Client: The target is an EVE domain-containing protein from Vibrio breoganii, and the sequence may be one domain of it. The binder is a minibinder of 94 residues.
Target sequence: MPQFIDYVVNTNNFHRPQDEIDMVENKMFGAFCENSRKIDRINGGDTVFLYKKGKGIIAYGQATGIVEVKDRIRPENEELVVNGSHYQKFSKFTQLSNPLTPSQIKQVLGRYVAFNQTIFRLRSNEGEKIISFLEQGN
Starting binder sequence: QSPLEKFVEEIIKKDNVTSFSLVEDMLDIIQMKKKAKKGDKKKLKKLKKLSDKFMKKYNLSEKQLKSFLDNIPEDEESLGEFMDFSLKKVEKNQ
Where on the target does this binder sit?

Consultant: It sits on a surface built from two stretches. One runs from Tyr51 to Lys55, with three lysines: Lys52, Lys53 and Lys55. The other combines Thr101, Pro102, Ser103 and Lys106 with the loop from Tyr112 to Asn116. Phe14 lies at the edge. The site therefore mixes positive charge, polar groups and a few greasy or aromatic patches. The starting binder meets it mainly with helix 2, including Phe20, Glu24 and Asp28, and with helix 5, including Met83, Asp84 and Leu87. All of this is computed: the structures are models, and each verdict comes from a model's score of the interface, not from a laboratory measurement.

Client: Start with helix 2 of the binder. What does E24K do?

Consultant: E24K is predicted to weaken binding, so the parent sequence stays as it is. In the parent, the binder's Glu24 hydrogen-bonds to target Tyr51 and to the backbone of Gly54, and lies against Lys53. The model doesn't settle on a placement for the mutant, so its new contacts can't be read. A likely reason is charge: Lys24 brings a positive group towards a positive Lys53.

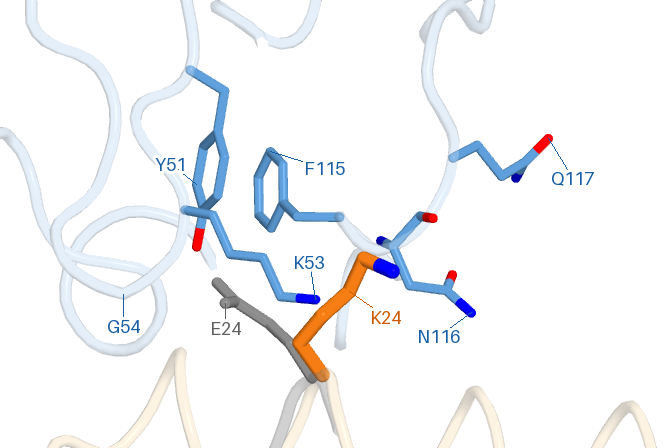
Close-up of E24K near target residues Tyr51, Lys53 and Gly54, with the old side chain gray, the new one orange and the target blue. These views use one predicted model apiece and draw its polar contacts as dashes; the discussion ignores those that don't recur across predictions.

Client: Next is E91M, near the end of helix 5.

Consultant: Predicted binding is reduced, and Glu91 stays. That glutamate only grazes target Ser103 in the parent, and the mutant's pose is too uncertain to show what Met91 does. Perhaps a greasy side chain suits the polar Ser103 less well, but the contacts offer little support either way.

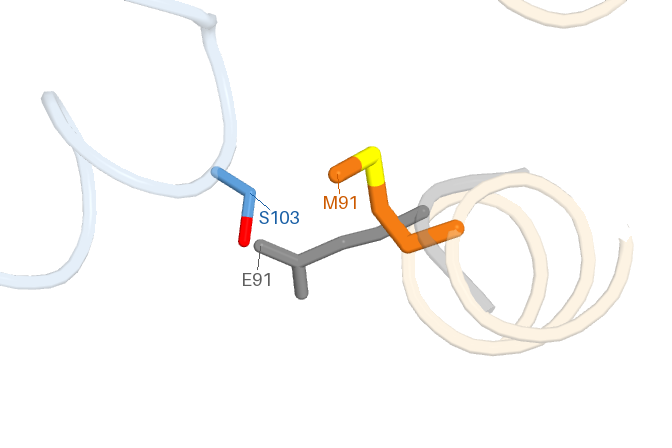
Close-up of E91M beside target residue Ser103.

Client: What about K57F, on helix 3?

Consultant: This mutant is predicted to bind more tightly, and Phe57 joins the parent sequence. The contacts don't explain it well. Lys57 merely brushes target Phe14, and Phe57 makes no lasting contact in its place. The one visible gain is elsewhere, where the binder's Ser19 now rests against Gly54.

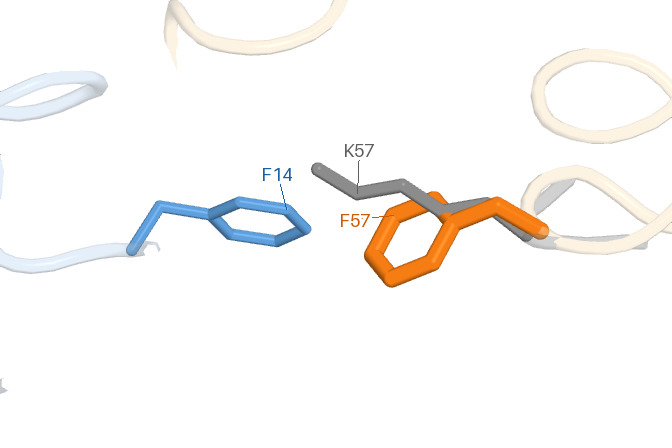
Close-up of K57F beside target residue Phe14.

Client: Now D25F, back on helix 2.

Consultant: Predicted binding is essentially unchanged, so the mutation isn't carried forward. Asp25 forms a salt bridge with target Lys53, which Phe25 gives up for a glancing touch on Phe14. Meanwhile, the backbone of the binder's Asp84 gains a hydrogen bond to Tyr112, and Leu87 reaches Pro102. These gains may offset the lost charge pair.

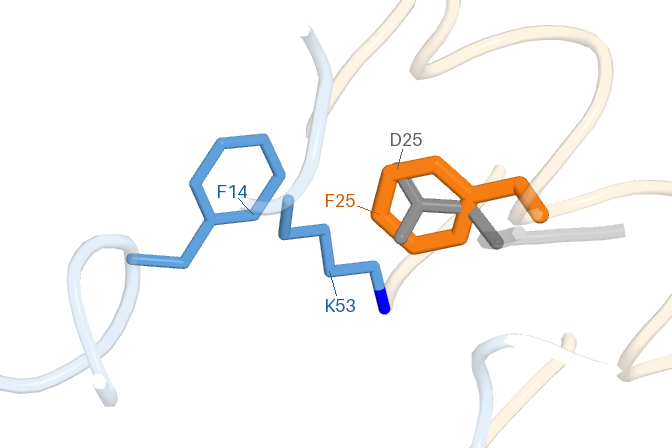
Close-up of D25F near target residues Phe14 and Lys53.

Client: And F20Y, which adds a hydroxyl to an aromatic ring on helix 2?

Consultant: It leaves predicted binding about the same, and Phe20 remains. Both side chains lie against target Gly54, Thr101 and Pro102, and both residues keep a backbone-to-backbone hydrogen bond with Gly54. Tyr20 touches Lys55 where Phe20 touches Ser103. The shared aromatic ring probably accounts for how little changes.

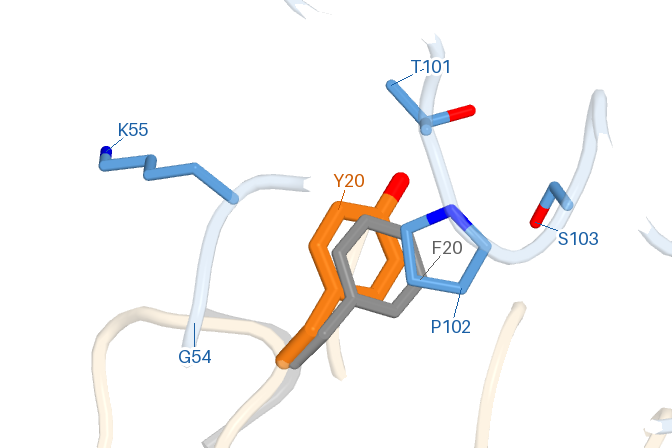
Close-up of F20Y near target residues Gly54, Lys55, Thr101, Pro102 and Ser103.

Client: Consider S19D, in the loop just before helix 2.

Consultant: S19D is predicted to strengthen binding, and Asp19 enters the parent sequence. Ser19 rests against target Gly54. Asp19 keeps that contact and adds Lys55, while the binder's Glu24 gains a salt bridge with Lys53. A negative charge plausibly suits this lysine-rich edge better than a neutral serine.

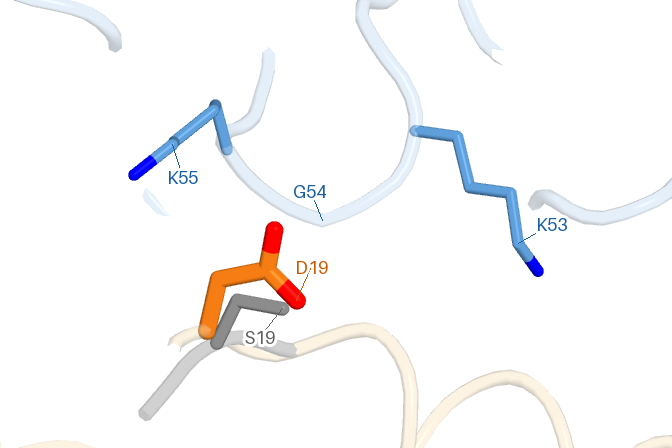
Close-up of S19D near target residues Lys53, Gly54 and Lys55.

Client: With Asp19 in place, what happens if F20Y is tried again?

Consultant: This time predicted binding is improved, and Tyr20 is carried forward. The local change resembles the earlier one: the backbone pairing with target Gly54 stays, as do the contacts with Thr101 and Pro102, and Lys55 is added. Yet Glu24 loses its salt bridge with Lys53, and Phe57 loses a contact with Phe14. The contacts alone don't show why the same mutation now helps; the new neighbour, Asp19, may matter.

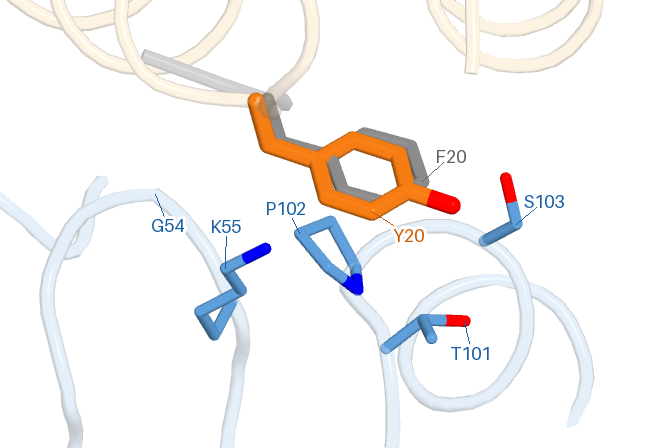
Close-up of F20Y near target residues Gly54, Lys55, Thr101, Pro102 and Ser103.

Client: Here is a triple mutant: Y20F, E24Q and D84I together.

Consultant: It is predicted to bind far more weakly, and none of the three is kept. In the parent, Tyr20 lies across target Gly54, Lys55, Thr101 and Pro102, Glu24 hydrogen-bonds to Tyr51 and the Gly54 backbone, and Asp84 hydrogen-bonds to Tyr112. The mutant has no trustworthy pose. Two negative charges disappear from a site with several lysines, which may contribute, but the blame can't be divided among the three mutations.

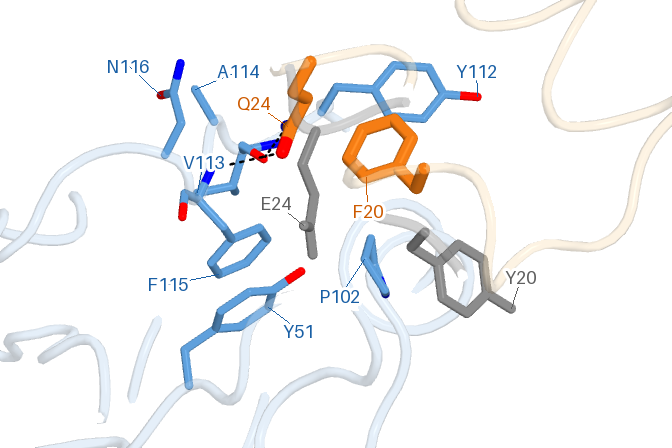
Close-up of Y20F and E24Q near target residues Tyr51, Pro102, Tyr112 and Asn116.

Client: Another triple: D28Q on helix 2, with G80E and L87M on helix 5.

Consultant: Together they are predicted to strengthen binding, and all three join the parent sequence. Asp28 lies against target Asn116; Gln28 also hydrogen-bonds to that residue's side chain and backbone. Gly80 offers only a backbone hydrogen bond to Tyr112, whereas Glu80 forms a salt bridge with Lys106. Met87 keeps the Tyr112 contact and adds Pro102. Each swap looks chemically sensible, with an amide facing an amide and a negative charge facing a positive one, but the gain belongs to the set.

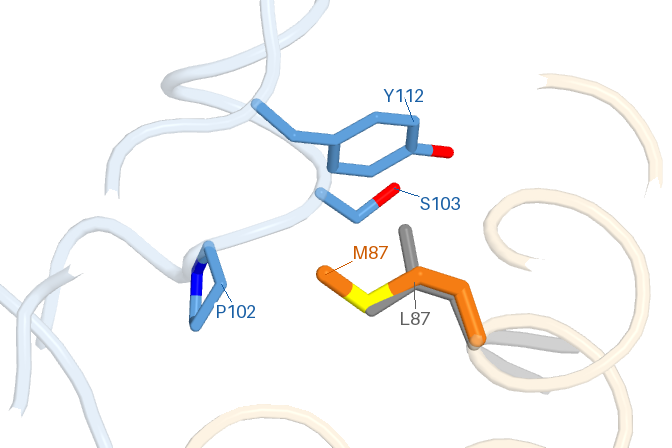
Close-up of L87M near target residues Pro102, Ser103 and Tyr112.

Client: Does Q28K do anything at that new glutamine?

Consultant: Q28K is predicted to weaken binding, so Gln28 stays. Lys28 still hydrogen-bonds to the backbone of target Asn116 and lies against it, but the bond to its side chain is gone. Glu24 also loses its salt bridge with Lys53. The neutral amide of glutamine seems a better partner for Asn116 than a charged lysine.

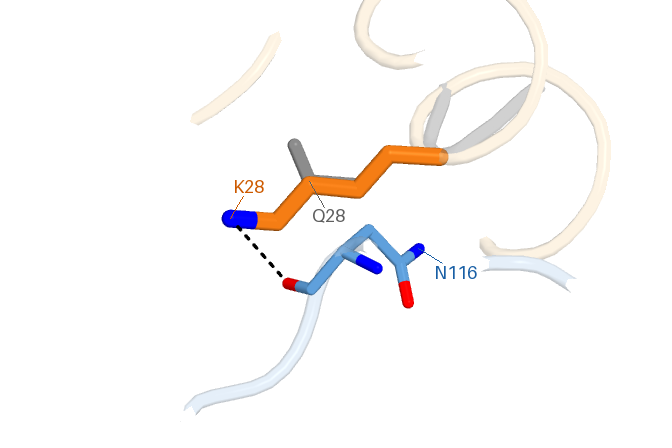
Close-up of Q28K beside target residue Asn116.

Client: F85M, on helix 5?

Consultant: No real change in predicted binding, and Phe85 remains. Neither side chain holds a lasting contact with the target, which fits the flat result. The only difference noted is that the neighbouring Asp84 now rests against target Tyr112.

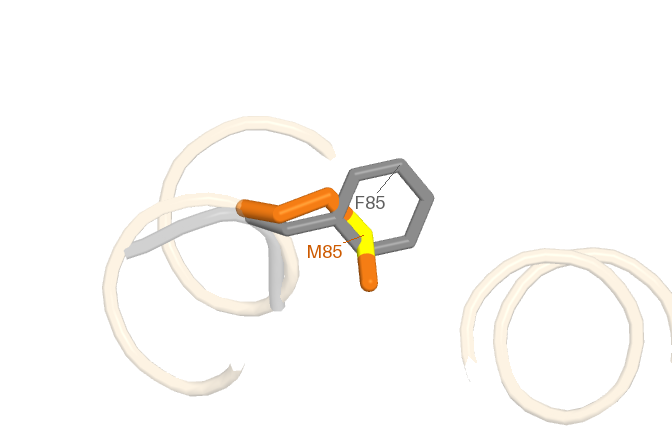
Close-up of F85M, with no target residue close enough to be drawn.

Client: What of E24D, which keeps the charge but shortens the side chain?

Consultant: The mutant is predicted to bind much more weakly, and Glu24 is retained. Asp24 keeps its hydrogen bond to target Tyr51, but loses both the salt bridge with Lys53 and the hydrogen bond to the Gly54 backbone. Gln28 also drops its hydrogen bond to the Asn116 side chain. The shorter aspartate probably can't reach all of glutamate's partners at once.

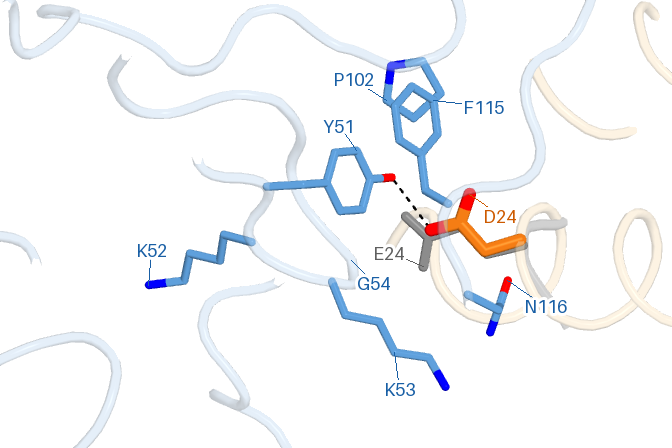
Close-up of E24D near target residues Tyr51, Lys53, Gly54 and Asn116.

Client: And the reverse next door, D25E?

Consultant: Predicted binding is reduced, so Asp25 stays. Glu25 keeps both of aspartate's partners, the salt bridge with target Lys53 and the hydrogen bond to Asn116. The losses are nearby: Glu24 gives up its own salt bridge with Lys53, and Phe57 leaves Phe14, though Ser21 moves onto Phe14. The longer side chain may disturb its neighbours.

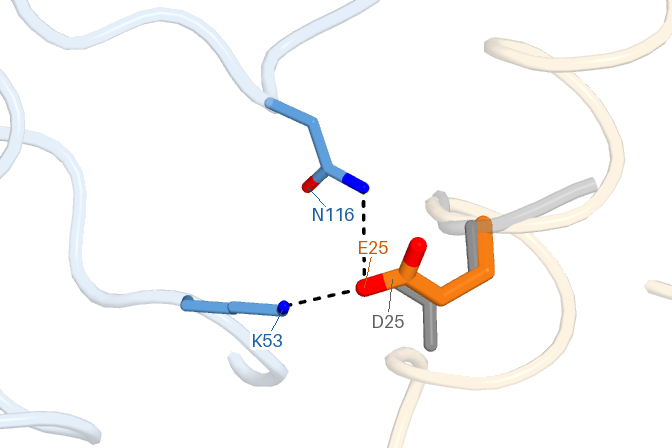
Close-up of D25E near target residues Lys53 and Asn116.

Client: Try Y20M, E24L and L27A at once, all on helix 2.

Consultant: This triple is predicted to weaken binding severely, and the parent sequence is unchanged. It replaces Tyr20, Glu24 with its bonds to target Tyr51, Lys53 and Gly54, and Leu27, which lies against Tyr112 and Ala114. The model finds no reliable pose. Losing an aromatic ring, a charge and greasy bulk together is a plausible cause, with no way to say which loss counts most.

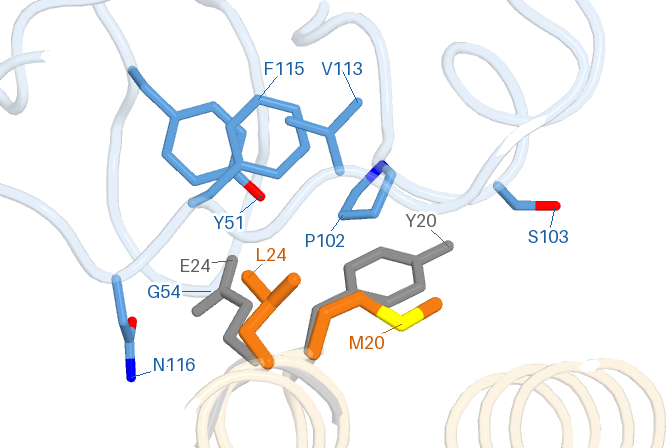
Close-up of Y20M and E24L near target residues Tyr51, Gly54, Pro102 and Asn116.

Client: Could an aromatic ring serve at position 24, as in E24Y?

Consultant: E24Y is predicted to bind far more weakly, and Glu24 stays again. The mutant's placement is unclear, so only the parent's contacts can guide us: hydrogen bonds to target Tyr51 and the Gly54 backbone, plus the salt bridge with Lys53. Tyrosine has no negative charge to offer that lysine.

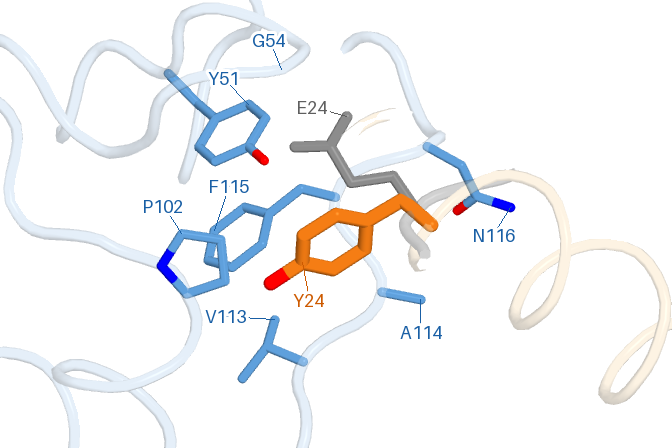
Close-up of E24Y near target residues Tyr51, Gly54, Pro102 and Asn116.

Client: Next, S21M, E80L and E91N together.

Consultant: Predicted binding is greatly reduced, and all three mutations are dropped. Ser21 only skims target Lys53 and Gly54, but Glu80 holds a salt bridge with Lys106 and Glu91 a hydrogen bond to Ser103. No dependable pose emerges for the mutant. Removing two negative charges may well hurt, though the mutations aren't separated.

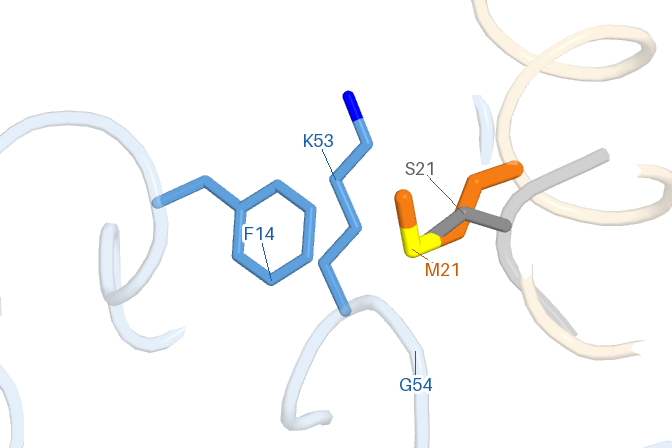
Close-up of S21M near target residues Phe14, Lys53 and Gly54.

Client: D19L, in the loop?

Consultant: It is predicted to weaken binding by a wide margin, so Asp19 remains. Leu19 still touches target Lys55 but leaves Gly54, and Glu24 loses its salt bridge with Lys53. Leucine is uncharged, which probably makes it a poor match for this positive edge.

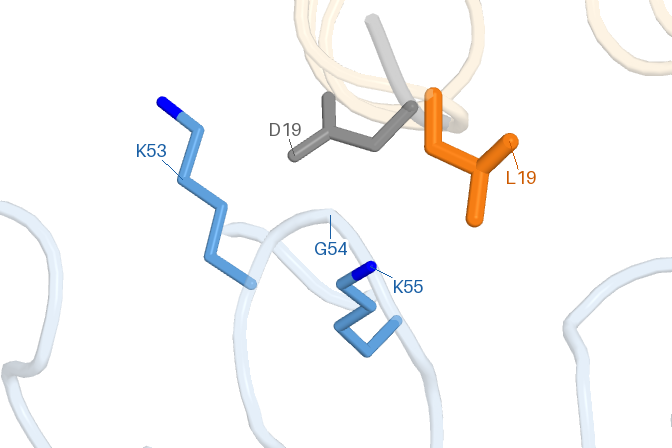
Close-up of D19L near target residues Lys53, Gly54 and Lys55.

Client: Y20Q, then, swapping the ring for an amide?

Consultant: Much weaker binding is predicted, and Tyr20 is kept. Gln20 preserves the backbone pairing with target Gly54 and still touches Pro102, but loses Lys55 and Thr101. Elsewhere, Glu24 loses its salt bridge with Lys53, and Gln28 its hydrogen bond to the Asn116 backbone. The smaller, non-aromatic side chain likely covers this patch less well.

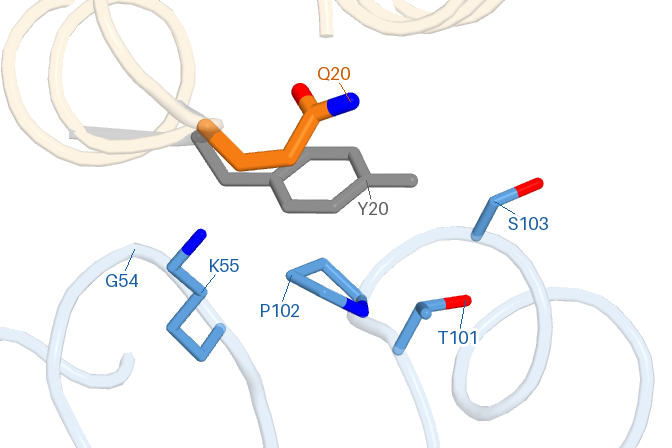
Close-up of Y20Q near target residues Gly54, Lys55, Thr101, Pro102 and Ser103.

Client: And E91L, on helix 5?

Consultant: E91L is predicted to bind more weakly, and Glu91 stays. The glutamate's hydrogen bond to target Ser103 disappears, and Leu91 finds no lasting contact of its own. Glu24's salt bridge with Lys53 goes too. Leucine's side chain can't form hydrogen bonds, which fits the loss.

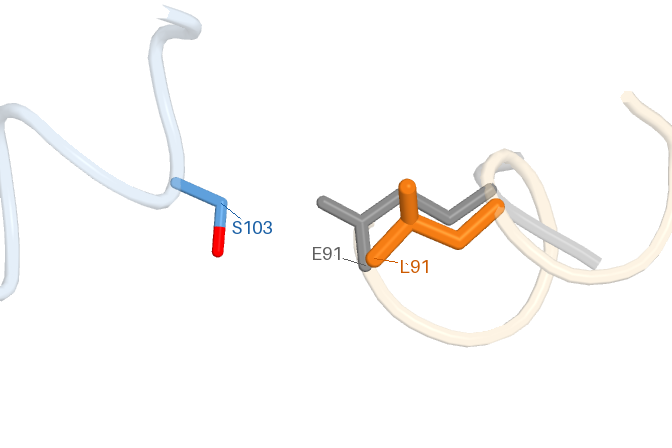
Close-up of E91L beside target residue Ser103.

Client: Which sequence is the best overall, then?

Consultant: It is the parent sequence as it now stands, carrying K57F, S19D, F20Y, D28Q, G80E and L87M. It is predicted to bind much more tightly than the starting binder.
Final binder sequence: QSPLEKFVEEIIKKDNVTDYSLVEDMLQIIQMKKKAKKGDKKKLKKLKKLSDKFMKFYNLSEKQLKSFLDNIPEDEESLEEFMDFSMKKVEKNQ

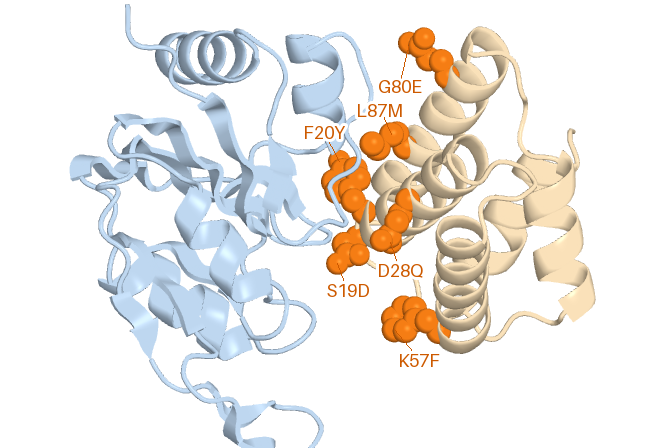
The whole final complex, with the target pale blue, the binder pale orange and the side chains that differ from the start as orange spheres.

Client: So what does this target want from a binder?

Consultant: The predictions favor negative charge near the lysines. Glu24 is the clearest case: lysine, aspartate and tyrosine each weaken predicted binding there on their own, so both charge and length seem to matter. At position 19, aspartate is favored over serine and strongly over leucine. Glu80 opposite Lys106 looks useful, but it is tested only in groups. Position 25 is less clear: glutamate is disfavored, yet phenylalanine is tolerated in an earlier parent.

Position 20 favors an aromatic ring against Gly54, Thr101 and Pro102. Tyrosine's advantage over phenylalanine appears only once Asp19 is present, and glutamine is strongly disfavored. Gln28 suits Asn116 better than lysine does, while its edge over aspartate comes from a group. Glu91 is favored over methionine and leucine beside Ser103. Greasy side chains belong by Tyr112, Pro102 and Ala114, where Met83, Met87 and Leu27 sit, though no mutation tests any of them alone. Phe57 helps for reasons the contacts leave open.

What to avoid, then, is positive or greasy replacements at position 24, greasy ones at 19 and 91, and loss of the ring at 20. The salt bridge between Glu24 and Lys53 is no guide by itself, since it comes and goes even among the improved designs.